Q: The target is a bacterial DUF2188 domain-containing protein: MENSSKIHYKGWEIVPLAVPTTDGKWSASCDIERATAEGLEVFEGSTMQFVRDDEDGAIAAACEEAVRQIDNIIANPLVRLA

The starting binder is an antibody Fv: VH: QVQLQESGPGLVKPSETLSLTCTVSGFDIRLRRWHWVRQAPGKGLEWLGVIDGKGTPGYNTPFTSRLTISVDTSKNQFSLKLSSVTAADTAVYYCARMVSLAFDHWGQGTLVTVSS VL: EIVLTQSPDFQSVTPKEKVTITCRASQSVVPLLHWYQQKPDQSPKLLIKHASTLESGIPSRFSGSGSGTDFTLTINSLEAEDAATYYCQQGFERPYTFGQGTKLEIK

Co-folded model of the target and the binder:
């Protein structure tokens, strides 16, 4: 139950972070993490914030960006995320 | 255990208002988003709309003029009103909870027939 | 809105066989694609969330794969109780939409 907010993608977990904004909208971003034999590897998500009228919509937009980041890491394994 | 149960009249006359209530037990309604989905006999599933625990609704575009979704947090319930119904609104109506963008719990469904 | 197209619409299958059902989205839904089982006169039941994550309590013969626009539900070694209609659903953007359904029957 407590892990229902994480979204699995290609061996990574996408961890959405959403907060309400002062104008009644929602701002979301995602961290991405990968479990390894040595422990949990966590990358900060994109600095991009996704603002939408509802929480689920903001999370979905942030998830799309997280997917792009994971695909880039897989295609370019020497690239580090900022 | 989270459970959802729809209630309301099963027969509604054309041009009148269909009114349903979903009672949620085993979970605080304020903590998630709550949806209505319907299924015409022999047809697929159609999303109608959503409400959060603060009472902020969202509606599927064809229904924006006829559909009202509301929440009563003191009763742990949310409700649907669909005005100006026609035979095309005959369907099984489901309430459902969304978690992580999937519908993880559904009510049993209630058939509403629109007939003169 | 995002249109989900399932294939096939109907399939008659012998027990113990492998069944594959596909869902194609009209645009990327990333991994936010879910699968439901609906038996006659019952509500839908979530089987697979986020393309490939098996919901708790669902038998391991069910699996899902795919990302972007092309998704697959697989039932390995079909059981008689798997006769049902199966739907995909996207959670990427409102309005949330469902595929037209795939009805499985047992021979």

Where do they meet?

A: With each chain numbered sequentially, VH meets the target's loop residues S4 and S5 and its helical E55, D56 and A60. VL covers the target's strand residues I7 and Y9 and helical A60, C63, E64 and V67, and reaches loop residue D54. All structures and changes in binding described here are computed, not measured.

Q: With that design as the baseline, what does VL H50W do?

A: In CDR-L2, H50 rests against target I7. Tryptophan is predicted to destabilize the complex, and the variant cannot be placed reliably on the target. The larger ring may not fit beside the strand.

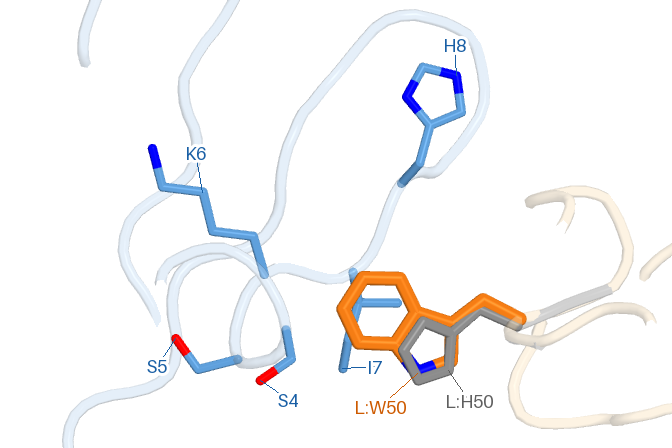
VL H50W is overlaid on the baseline pose near target S4 through H8, with the old side chain gray, the new one orange and target residues blue. Dashes in these pictures mark polar contacts in a single prediction; only those that persist from model to model count as bonds in the text.

Q: What about VL L32N?

A: This CDR-L1 leucine touches target I7, A60 and C63. The calculation disfavors the mutation and leaves the binding arrangement uncertain. A polar amide probably suits this nonpolar patch poorly.

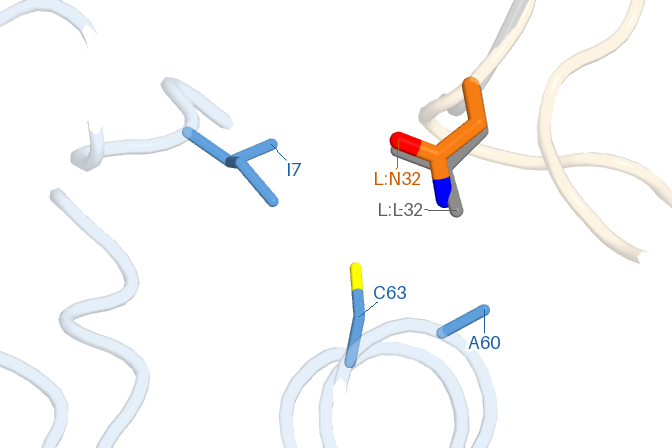
VL L32N is overlaid on the baseline pose beside target I7, A60 and C63.

Q: How does VL S52T fare?

A: S52, in CDR-L2, only grazes target H8. Threonine is predicted to stabilize the complex and joins the baseline. It too just brushes H8, while VH S100 loses its hydrogen bond to the target's S5 backbone and VL L32 loses contact with target I7. These contacts do not explain the gain.

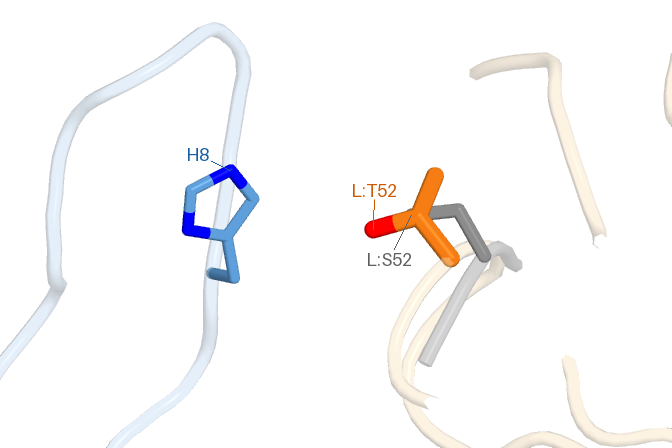
VL S52T is shown with target H8.

Q: And VH R33E?

A: From CDR-H1, R33 lies against target E55 and D56 and forms salt bridges with both. Glutamate is disfavored by the calculation, so the baseline stands. No dependable pose emerges, but a negative charge would likely be repelled by this acidic pair.

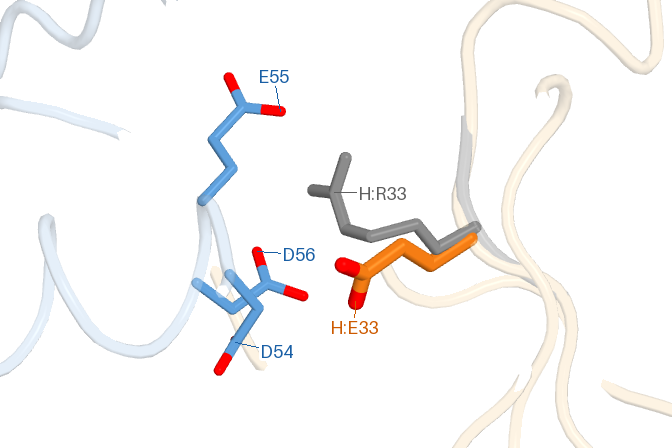
VH R33E is overlaid on the baseline pose near target D54, E55 and D56.

Q: What happens with VL Y96I?

A: Y96, in CDR-L3, makes only glancing contact with target D56. The mutation is predicted to destabilize the complex greatly, and its placement is unresolved. So slight a contact hardly explains that; perhaps the ring supports the neighboring binder loops.

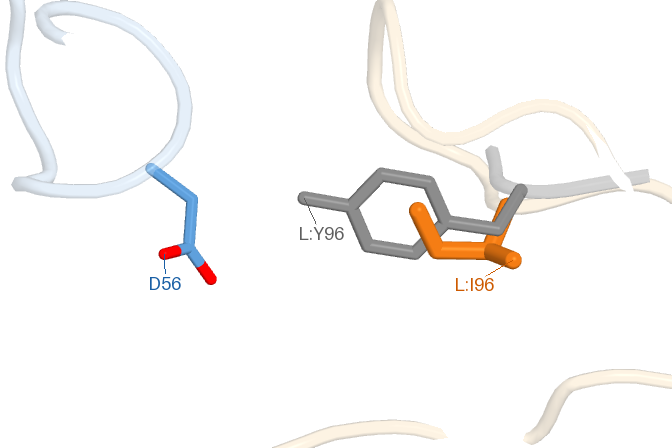
VL Y96I is shown with target D56.

Q: What does the VL P31L trial show?

A: This CDR-L1 proline sits against target Y9, C63 and V67. The calculation disfavors leucine and gives no trustworthy structure for the complex. Proline's compact ring and restricted backbone may help the loop fit between strand and helix.

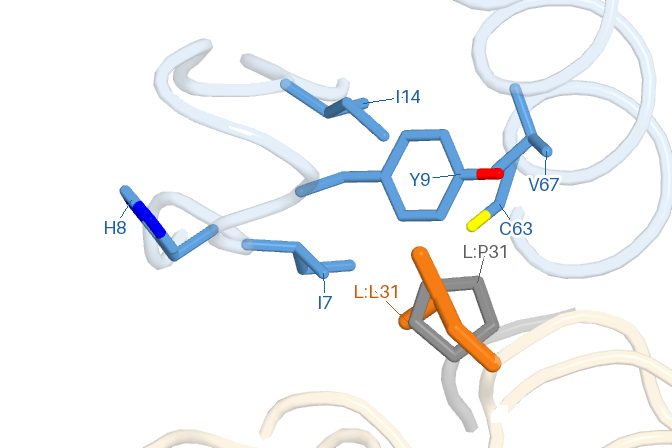
VL P31L appears among target residues including Y9, C63 and V67.

Q: How about VH R33K?

A: The baseline's CDR-H1 arginine contacts target E55 and D56 and pairs with their charges. Lysine is strongly favored by the calculation and is carried forward. It keeps those contacts and salt bridges, and VL L32 regains target I7. Given the glutamate result, positive charge seems important, and lysine's smaller tip may let the surfaces settle together better.

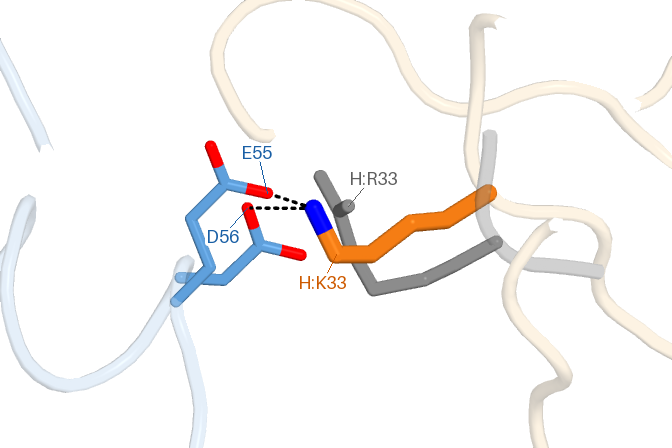
VH R33K is shown beside target E55 and D56.

Q: What follows from VH S100Y?

A: In the baseline, this CDR-H3 serine only skims target S4 and S5. A large destabilization is predicted, so the mutation is dropped. Tyrosine does lean on S5, but its long, rigid ring may be hard to accommodate against that loop.

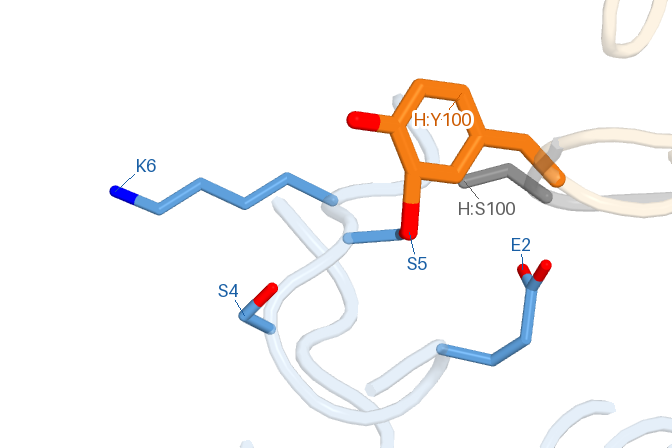
VH S100Y appears with target E2, S4, S5 and K6.

Q: And VL S56G?

A: S56, in CDR-L2, has no consistent contact with the target. Predicted stability is about the same, and serine stays. Glycine makes no lasting contact either, which probably explains the indifference.

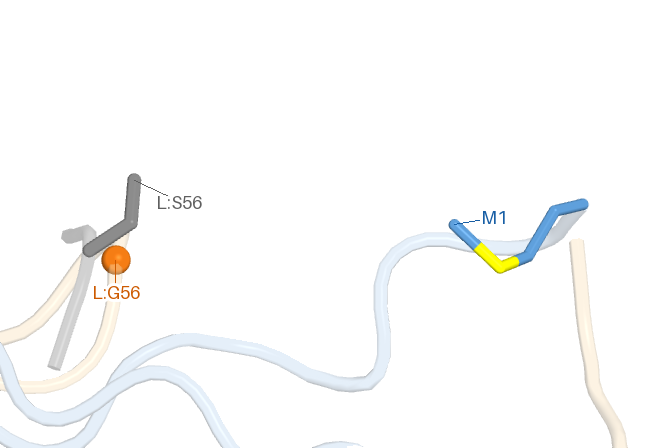
VL S56G is shown with target M1.

Q: What does VH S100L do?

A: It replaces the CDR-H3 serine that brushes target S4 and S5. The calculation favors leucine, which enters the baseline. It nestles against target S5 and K6, although VL L32 again loses target I7. Leucine plausibly adds packing in a shape that fits better than tyrosine's ring.

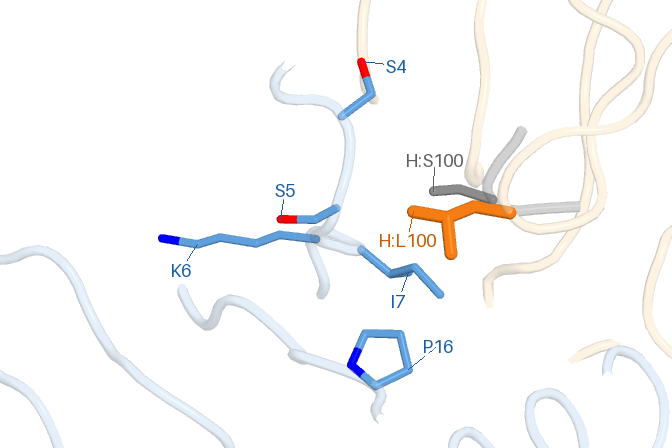
VH S100L appears with target S4, S5, K6, I7 and P16.

Q: What about its neighbor, with VH L101Y?

A: L101, also in CDR-H3, lies on target D56 and A60. Tyrosine is predicted to destabilize the complex severely and is not kept. It touches target D56 and I59 and hydrogen-bonds to the D56 backbone, but leaves A60. VL R94 switches its salt bridge from target D54 to D56, and VH K33 stops packing against target E55. The bulkier ring seems to disturb more than its hydrogen bond repays.

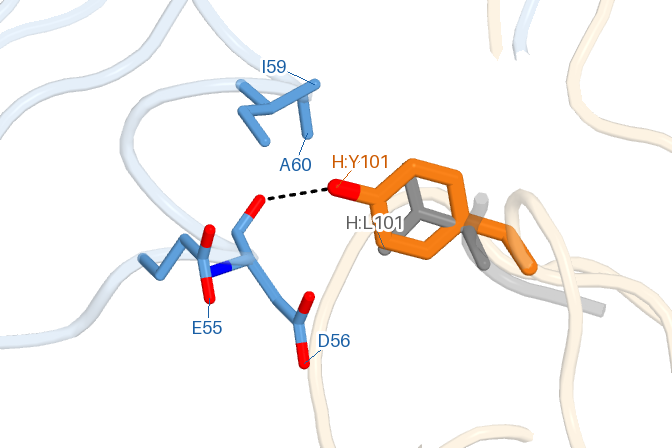
VH L101Y is shown beside target E55, D56, I59 and A60.

Q: How does VL G91K turn out?

A: This CDR-L3 glycine scarcely reaches target A60. The calculation strongly disfavors lysine, whose contact with A60 is equally faint. VH L100 gains target I7 and VL R94 adds a salt bridge to target D56, but VH L101 loses A60. A long side chain where there was none may crowd the binder's loops.

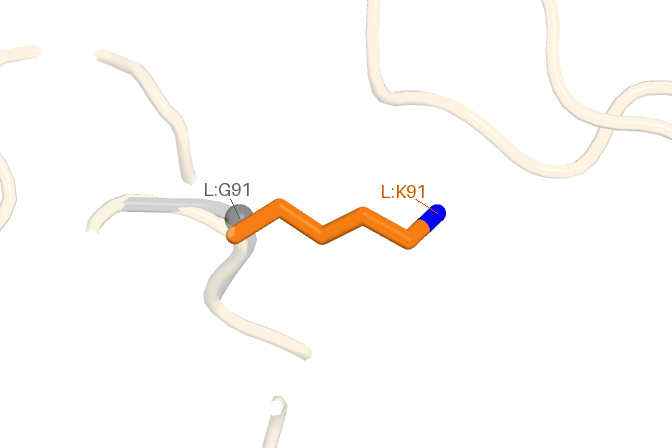
VL G91K is shown with no target residue close enough to draw.

Q: And VL P31S?

A: The CDR-L1 proline still meets target Y9, C63 and V67. Serine is predicted to be highly destabilizing. It retains only Y9, giving up the helix. Together with the leucine trial, this suggests that proline's particular shape and stiffness matter.

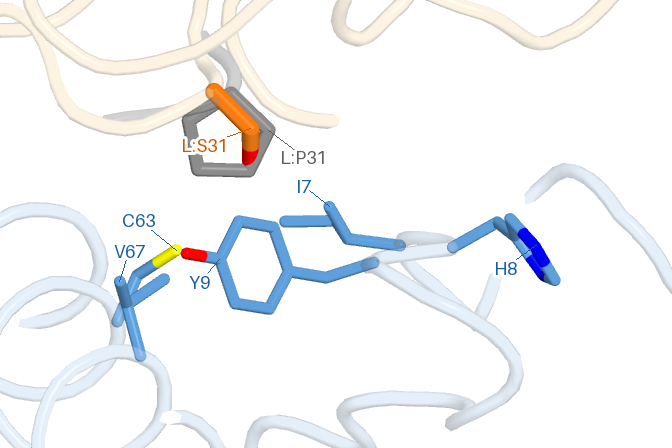
VL P31S appears with target I7, H8, Y9, C63 and V67.

Q: What happens with VH R97H?

A: R97, in CDR-H3, forms a salt bridge with target E2. The calculation finds little difference, so the baseline keeps arginine. Histidine has no persistent target contact, and VH K33 loses its packing against target E55. A bridge so near the target's end may be too mobile to contribute much.

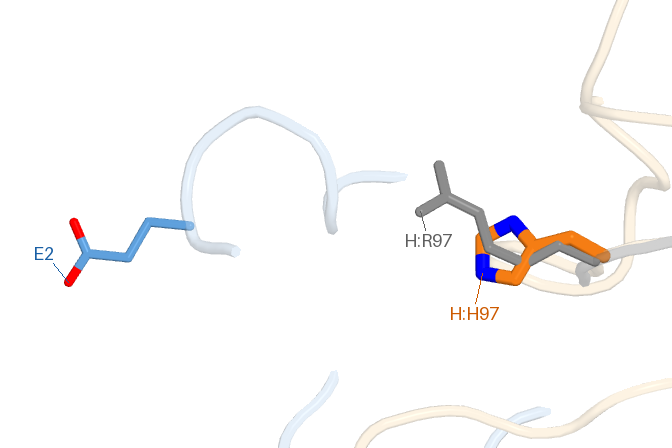
VH R97H is shown with target E2.

Q: How about VL V30I?

A: V30, in CDR-L1, touches target E64 and V67. Predicted stability hardly moves, and valine remains. Isoleucine keeps both contacts and adds target C63, but VL P31 and L32 lose theirs with C63, so packing appears merely redistributed.

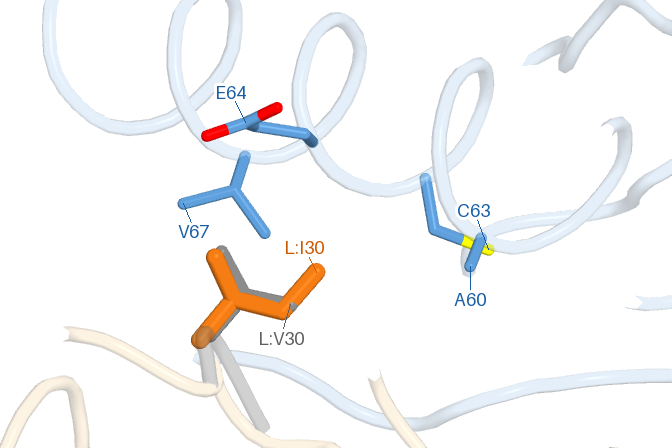
VL V30I appears beside target A60, C63, E64 and V67.

Q: What does VL E93A do?

A: E93 sits in CDR-L3 without regularly touching the target. The mutation is essentially neutral in the calculation and is not adopted. Alanine does not engage the target either, so this side chain probably matters little to the interface.

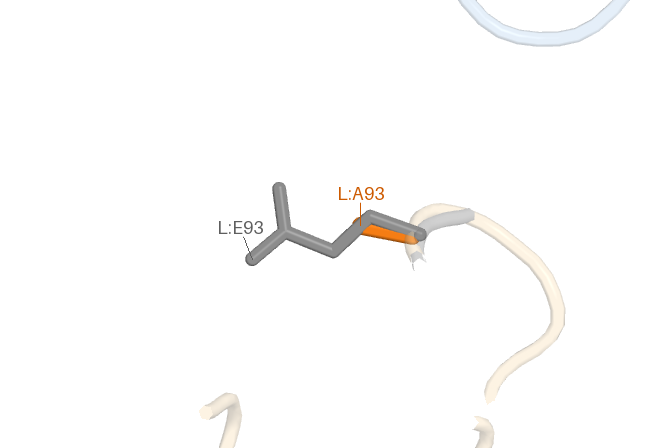
VL E93A is shown with no target residue near enough to include.

Q: Which design comes out best overall?

A: The one combining VH R33K, VH S100L and VL S52T, which the calculation strongly favors over the start and models with a confident interface: VH: QVQLQESGPGLVKPSETLSLTCTVSGFDIRLRKWHWVRQAPGKGLEWLGVIDGKGTPGYNTPFTSRLTISVDTSKNQFSLKLSSVTAADTAVYYCARMVLLAFDHWGQGTLVTVSS VL: EIVLTQSPDFQSVTPKEKVTITCRASQSVVPLLHWYQQKPDQSPKLLIKHATTLESGIPSRFSGSGSGTDFTLTINSLEAEDAATYYCQQGFERPYTFGQGTKLEIK

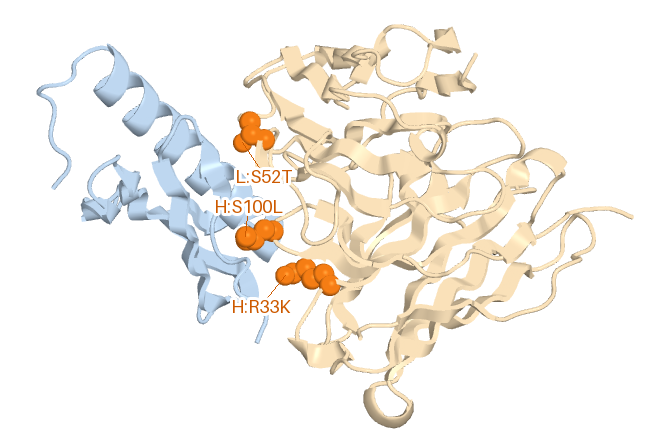
The whole final complex is shown with the target pale blue, the binder pale orange, and the VH K33, VH L100 and VL T52 side chains as orange spheres.

Q: So what does this target want from a binder?

A: The predictions favor a positive charge at VH 33, facing target E55 and D56, with lysine well ahead of arginine. They favor leucine at VH 100 against target S5 and K6, and at VH 101 against target D56 and A60. In VL, they prefer proline at 31, spanning target Y9, C63 and V67, nonpolar leucine at 32 over target A60 and C63, and histidine at 50 beside target I7. VL G91, Y96 and T52 are also preferred over the alternatives tried, despite minimal target contact.

VL F92 on target A60 and E64, and VL R94 paired with target D54, complete the modelled interface, though neither is varied here. VH 97 and VL 30, 56 and 93 tolerate the mutations tried.

The predictions argue against negative charge at VH 33, tyrosine at VH 100 or 101, tryptophan at VL 50, a polar amide at VL 32, leucine or serine at VL 31, lysine at VL 91 and isoleucine at VL 96. Overall, they favor a positive partner for the acidic patch and moderately sized, mostly nonpolar side chains across the neighboring surface.